# Designing an antibody against toxin Y4kP

The target is the bacterial toxin Y4kP, whose residues are written without a prefix: MRLIWTRRYLRELDAIGVYIAERNPRAAAKVVRAIHQTTARLLSDNPHLGRSGEIEGTRELVVPGLPYIVAYRVTEEQVDIVFVQHAAREWPDDA

The starting antibody Fv has heavy (H:) and light (L:) chains, each numbered sequentially: VH: QVQLVQSGAEVKKPGSSVKVSCRASGGFGDKFALSWVRQAPGQGLEWMGGIYAFLETTHYAQKFQGRVTITADASTSTAYMELSSLRSEDTAVYYCARDLPLDPDSILGFYAAFGYWGQGTLVTVSS VL: AIRMTQSPSSVSASVGDRVTITCRASQSIDDYLAWYQQKPGKAPKLLIYSASTLQSGVPSRFSGSGSGTDFTLTISSLQPEDFATYYCQQDAIVEYTFGPGTKVDIK

All structures and binding outcomes here come from computation, not from experiment.

## H:Y52W, H:L55R and H:T57S

H:L55 and H:T57 rest against the target's H36, H:L55 also makes a backbone hydrogen bond to Q37, and H:Y52 has no steady contact. What happens when all three are replaced?

The mutant is predicted to weaken binding greatly, and the starting design remains the baseline. No reliable pose emerges, so the cause is unclear, though arginine may suit leucine's packing site poorly.

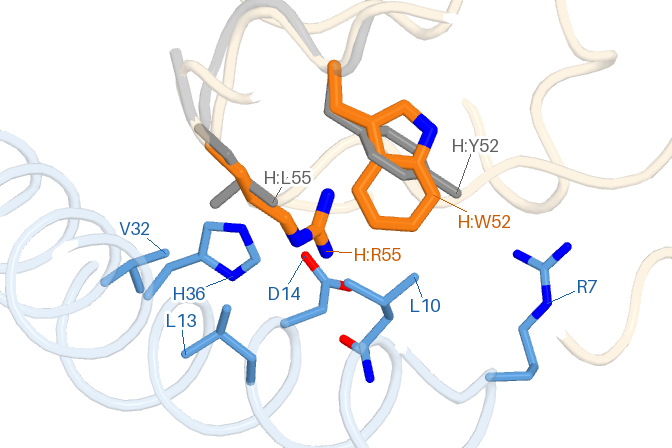
H:L55R and H:Y52W are overlaid on the earlier pose near L10, L13, V32 and H36, with old side chains gray, new ones orange and target residues blue. Throughout, dashed lines are the polar contacts of just the one model drawn; a bond that most other predictions lack is treated as absent in the text.

## H:E56Y and H:F110Y

H:E56 forms a salt bridge with R33 and a hydrogen bond to Q37, while H:F110 leans on L10. Can tyrosines do these jobs?

The pair underperforms in silico and is dropped. Its placement is uncertain, but losing the negative charge opposite R33 is a plausible cost.

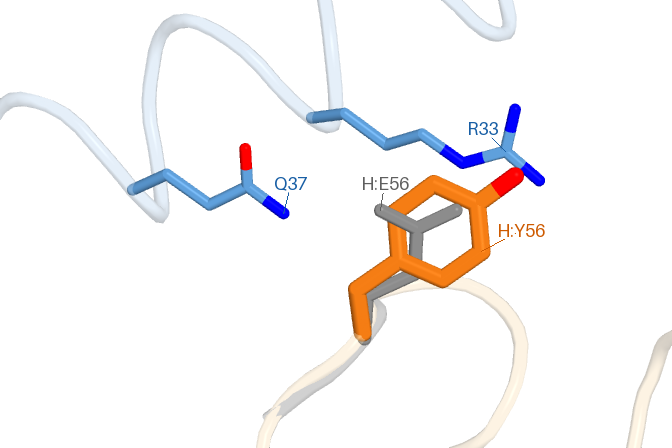
H:E56Y is shown with R33 and Q37.

## H:D99E, H:A112G and L:V94T

H:D99 makes no lasting contact, and H:A112 only grazes R7. L:V94 lies against W5, their backbones hydrogen-bonded. How much can three conservative replacements matter?

This mutant comes out far ahead in the prediction and becomes the baseline. L:T94 keeps valine's contacts and adds a hydrogen bond to the W5 backbone. H:E99 and H:G112 just brush R7, which gains a hydrogen bond from L:Y96. The added bonds may explain the gain, but no single replacement can be credited.

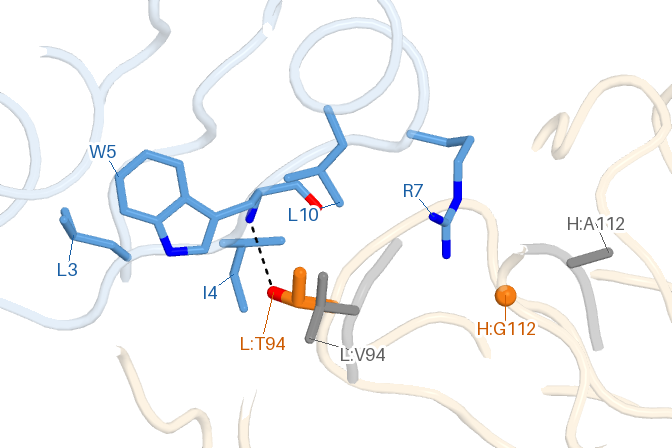
L:V94T and H:A112G appear with I4, W5, R7 and L10.

## H:G112D and L:Y32G

H:G112 sits at the edge of R7, and L:Y32 lies against R7 and R11. What follows from adding an acid and removing a ring?

The combination is predicted to be very harmful and is discarded. H:D112 still only grazes R7, L:G32 holds no steady contact, and the L:Y96 bond disappears. The arginines probably lose a supporting surface without gaining a salt bridge.

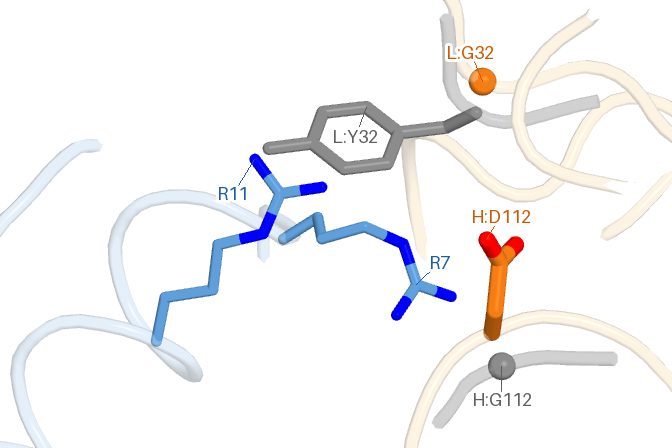
L:Y32G and H:G112D are drawn beside R7 and R11.

## H:S106K

H:S106 hydrogen-bonds to D14. Would a positive lysine suit this acid better?

Lysine is far inferior by the score, so serine stays. H:K106 rests against D14 with neither a hydrogen bond nor a salt bridge. Opposite charge alone apparently cannot replace a well-placed bond.

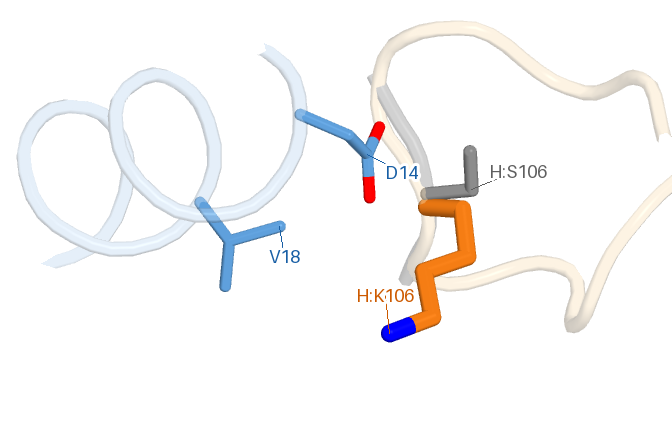
H:S106K is shown near D14 and V18.

## H:F54V

H:F54 covers A29, V32 and R33 and makes a backbone hydrogen bond to R33. What does a smaller hydrophobic residue do here?

Valine is predicted to strengthen binding and joins the baseline. It keeps the A29 contact and the backbone bond, while H:L55 now reaches V32. H:E56 settles against R33 and bonds to Q37 through backbone instead. Removing the ring may let these neighbors fit more closely.

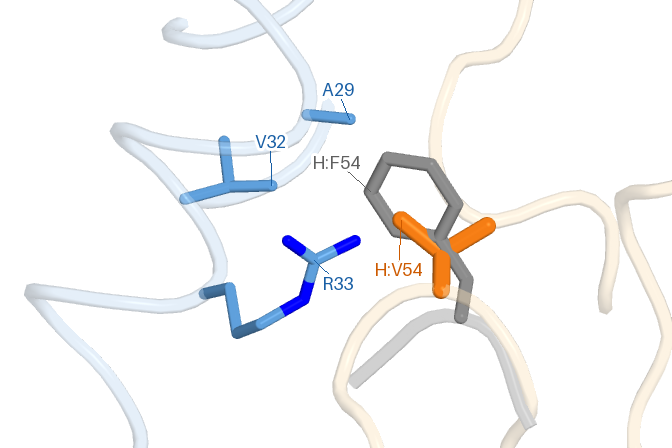
H:F54V is drawn with A29, V32 and R33.

## H:L102G and H:S106R

H:L102 has no steady target contact, and H:S106 bonds to D14. How do glycine and arginine compare?

The pair is predicted to be harmless but no better, and the baseline stands. H:G102 stays clear of the target, while H:R106 forms the salt bridge to D14 that lysine did not. L:D91 gains a salt bridge to R7, and L:I93 loses T6. A polar bond to D14 may be what counts, although the glycine's effect cannot be separated.

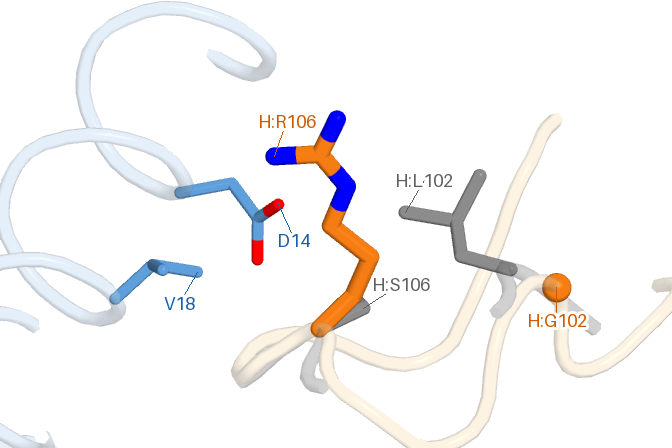
H:S106R and H:L102G appear with D14 and V18.

## H:L102F and H:G112P

H:L102 makes no lasting contact, and H:G112 barely reaches R7. Can these positions take rings?

The mutant falls far behind in the prediction and is set aside. With no trustworthy pose, contacts offer no explanation. Proline could distort the loop where glycine allowed flexibility, or phenylalanine could crowd it.

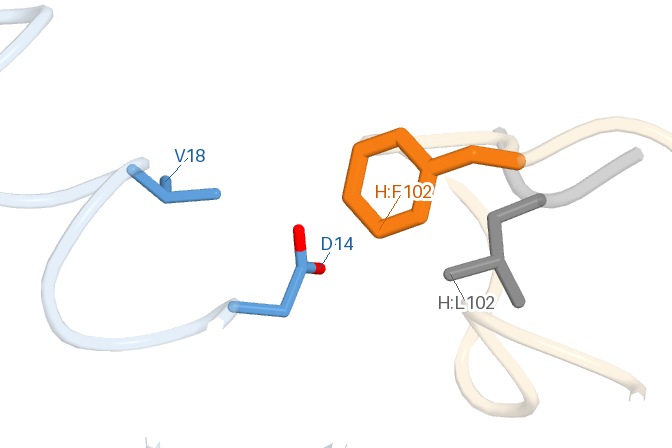
H:L102F is overlaid on the earlier pose near D14 and V18.

## H:S106H, H:L108K and L:T94L

H:S106 and the H:L108 backbone bond to D14, and H:L108 presses against L13 and D14. L:T94 packs and bonds with W5. How does the interface respond to replacing all three?

Binding is predicted to weaken sharply, so none is kept. The pose is too uncertain to read. Possible costs include a charge beside nonpolar L13 and the loss of two bonding hydroxyls.

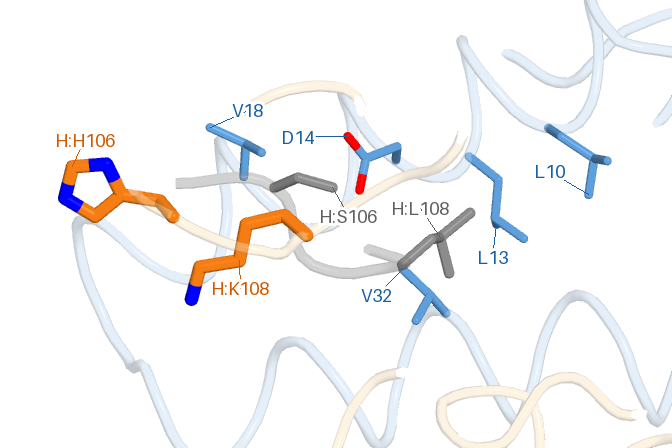
H:L108K and H:S106H are overlaid on the earlier pose with L10, L13, D14 and V32.

## L:I93N

L:I93 touches I4 and T6. Does this position need to be hydrophobic?

Asparagine outperforms isoleucine in silico and enters the baseline. It retains only the I4 contact, while L:E95 also meets I4 and H:H59 stops packing against W5. These shifts do not clearly explain the gain.

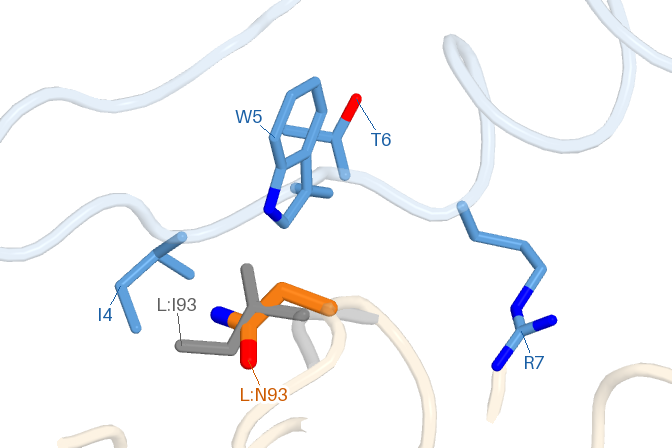
L:I93N is shown beside I4, W5, T6 and R7.

## H:L55Y, H:D105M and L:A92N

H:L55 contacts V32 and H36 and makes its backbone bond to Q37. H:D105 grazes V18, and L:A92 pairs backbones with R7. What do larger side chains bring?

The mutant underperforms by a wide margin in silico and is dropped. H:Y55 keeps H36 and Q37 but trades V32 for L10 and L13. H:V54 loses A29, and H:H59 regains W5. The other two replacements leave their contacts unchanged. Tyrosine may displace its loop, though it is not tested alone.

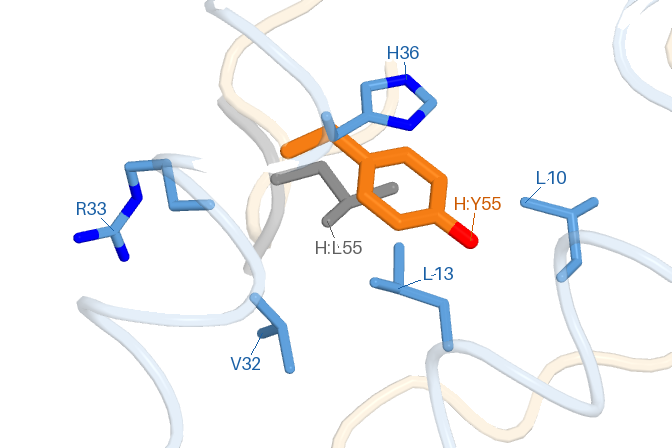
H:L55Y appears among L10, L13, V32, R33 and H36.

## H:Y52I and H:F110T

In the current baseline, H:Y52 rests on L10 and H:F110 has no steady contact. What if both rings go?

The pair is predicted to be helpful and is carried forward. H:I52 only skims L10, but H:T110 hydrogen-bonds to R7, and L:Y32 gains packing against R11. Giving R7 another partner may account for this, although the two replacements share the credit.

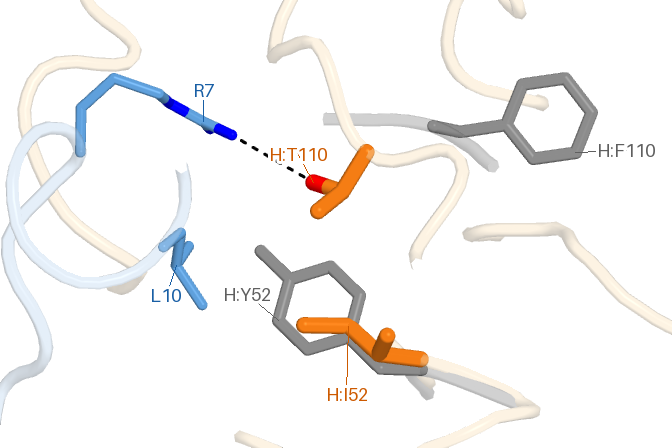
H:F110T and H:Y52I are drawn with R7 and L10.

## H:V54P, H:L55V and H:L108F

H:V54 touches A29, H:L55 spans L13, V32 and H36, and H:L108 covers L10, L13 and D14. Each also makes a backbone bond. Can their hydrophobic bulk be redistributed?

The mutant is inferior by the score and is not kept. The backbone bonds survive, H:F108 reaches V32, H:G109 bonds to D14, and H:H59 meets W5. However, H:P54 loses A29, H:V55 loses L13, and L:Y32 loses R11. The lost packing may outweigh the additions.

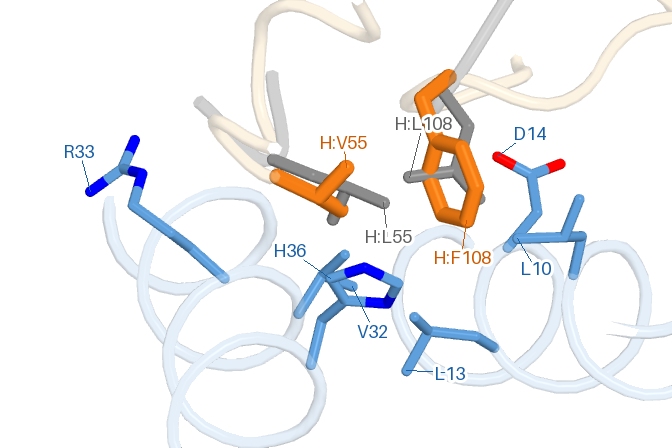
H:L55V and H:L108F are shown with L10, L13, D14, V32 and H36.

## H:T57S

H:T57 rests against H36. Does its methyl group matter?

Serine comes out about level in the prediction, and threonine stays. H:S57 barely reaches H36, suggesting that this contact contributes little. The first mutant's large loss therefore probably involved its other replacements.

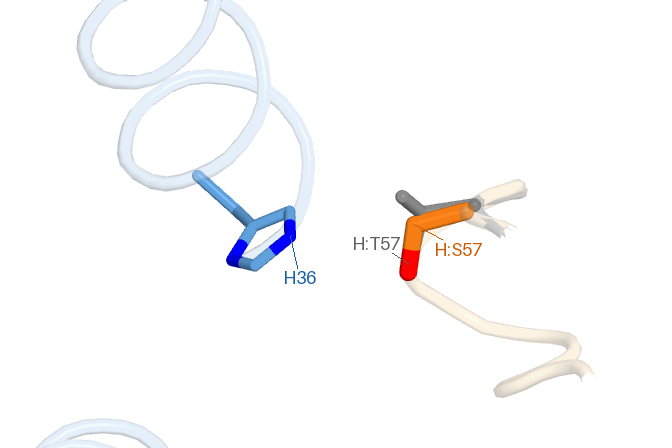
H:T57S is drawn beside H36.

## H:L55P and H:T57V

H:L55 contacts L13, V32 and H36 and bonds to Q37, while H:T57 also touches H36. How do proline and valine fare?

They are predicted to weaken binding, leaving the baseline unchanged. H:V57 keeps H36, and H:P55 trades L13 for R33 while retaining its other contacts. H:V54 loses its backbone bond to R33, perhaps because proline constrains the loop.

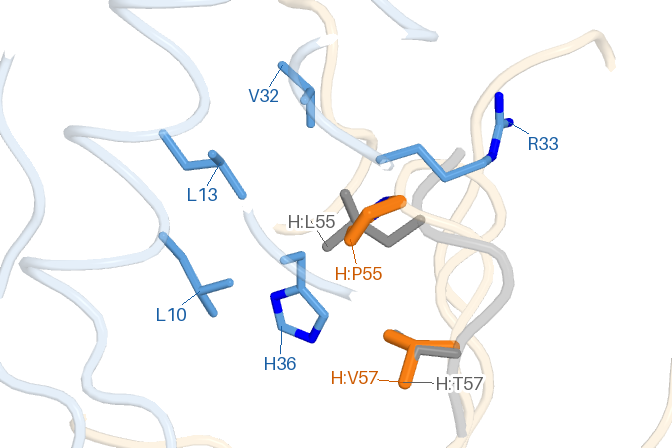
H:L55P and H:T57V appear with L13, V32, R33 and H36.

## What the predictions favor against Y4kP

The best design carries H:Y52I, H:F54V, H:D99E, H:F110T, H:A112G, L:I93N and L:V94T. Its interface is confidently modelled, and it is predicted to bind far better than the starting design.

Its sequence is: VH: QVQLVQSGAEVKKPGSSVKVSCRASGGFGDKFALSWVRQAPGQGLEWMGGIIAVLETTHYAQKFQGRVTITADASTSTAYMELSSLRSEDTAVYYCARELPLDPDSILGTYGAFGYWGQGTLVTVSS VL: AIRMTQSPSSVSASVGDRVTITCRASQSIDDYLAWYQQKPGKAPKLLIYSASTLQSGVPSRFSGSGSGTDFTLTISSLQPEDFATYYCQQDANTEYTFGPGTKVDIK

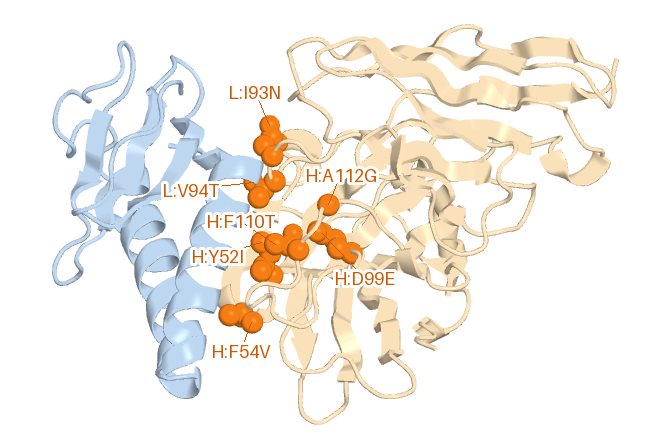
The whole complex shows the target in pale blue, the binder in pale orange and the changed side chains as orange spheres.

Along W5 and R7, the predictions favor backbone pairing by L:T94 and L:A92, with polar asparagine at L:93. R7 takes hydrogen bonds from H:T110, L:Y96 and the L:D91 backbone, while aromatic L:Y32 supports both R7 and R11. Acids at L:E95 and H:E56 meet R2 and R33.

On the helices, the favored side chains are aliphatic and moderate in size: valine at H:54 against A29, leucine at H:55 against L13, V32 and H36, and leucine at H:108 against L10 and L13. D14 takes backbone bonds from H:I107 and H:L108 and appears to need a bonding partner such as serine at H:106. H:57 accepts threonine or serine.

The clearest replacement to avoid is lysine at H:106. The predictions also disfavor mutants that replace either leucine, remove L:Y32 or H:E56, or put proline or aspartate at H:112, although each of these is tested only alongside other changes.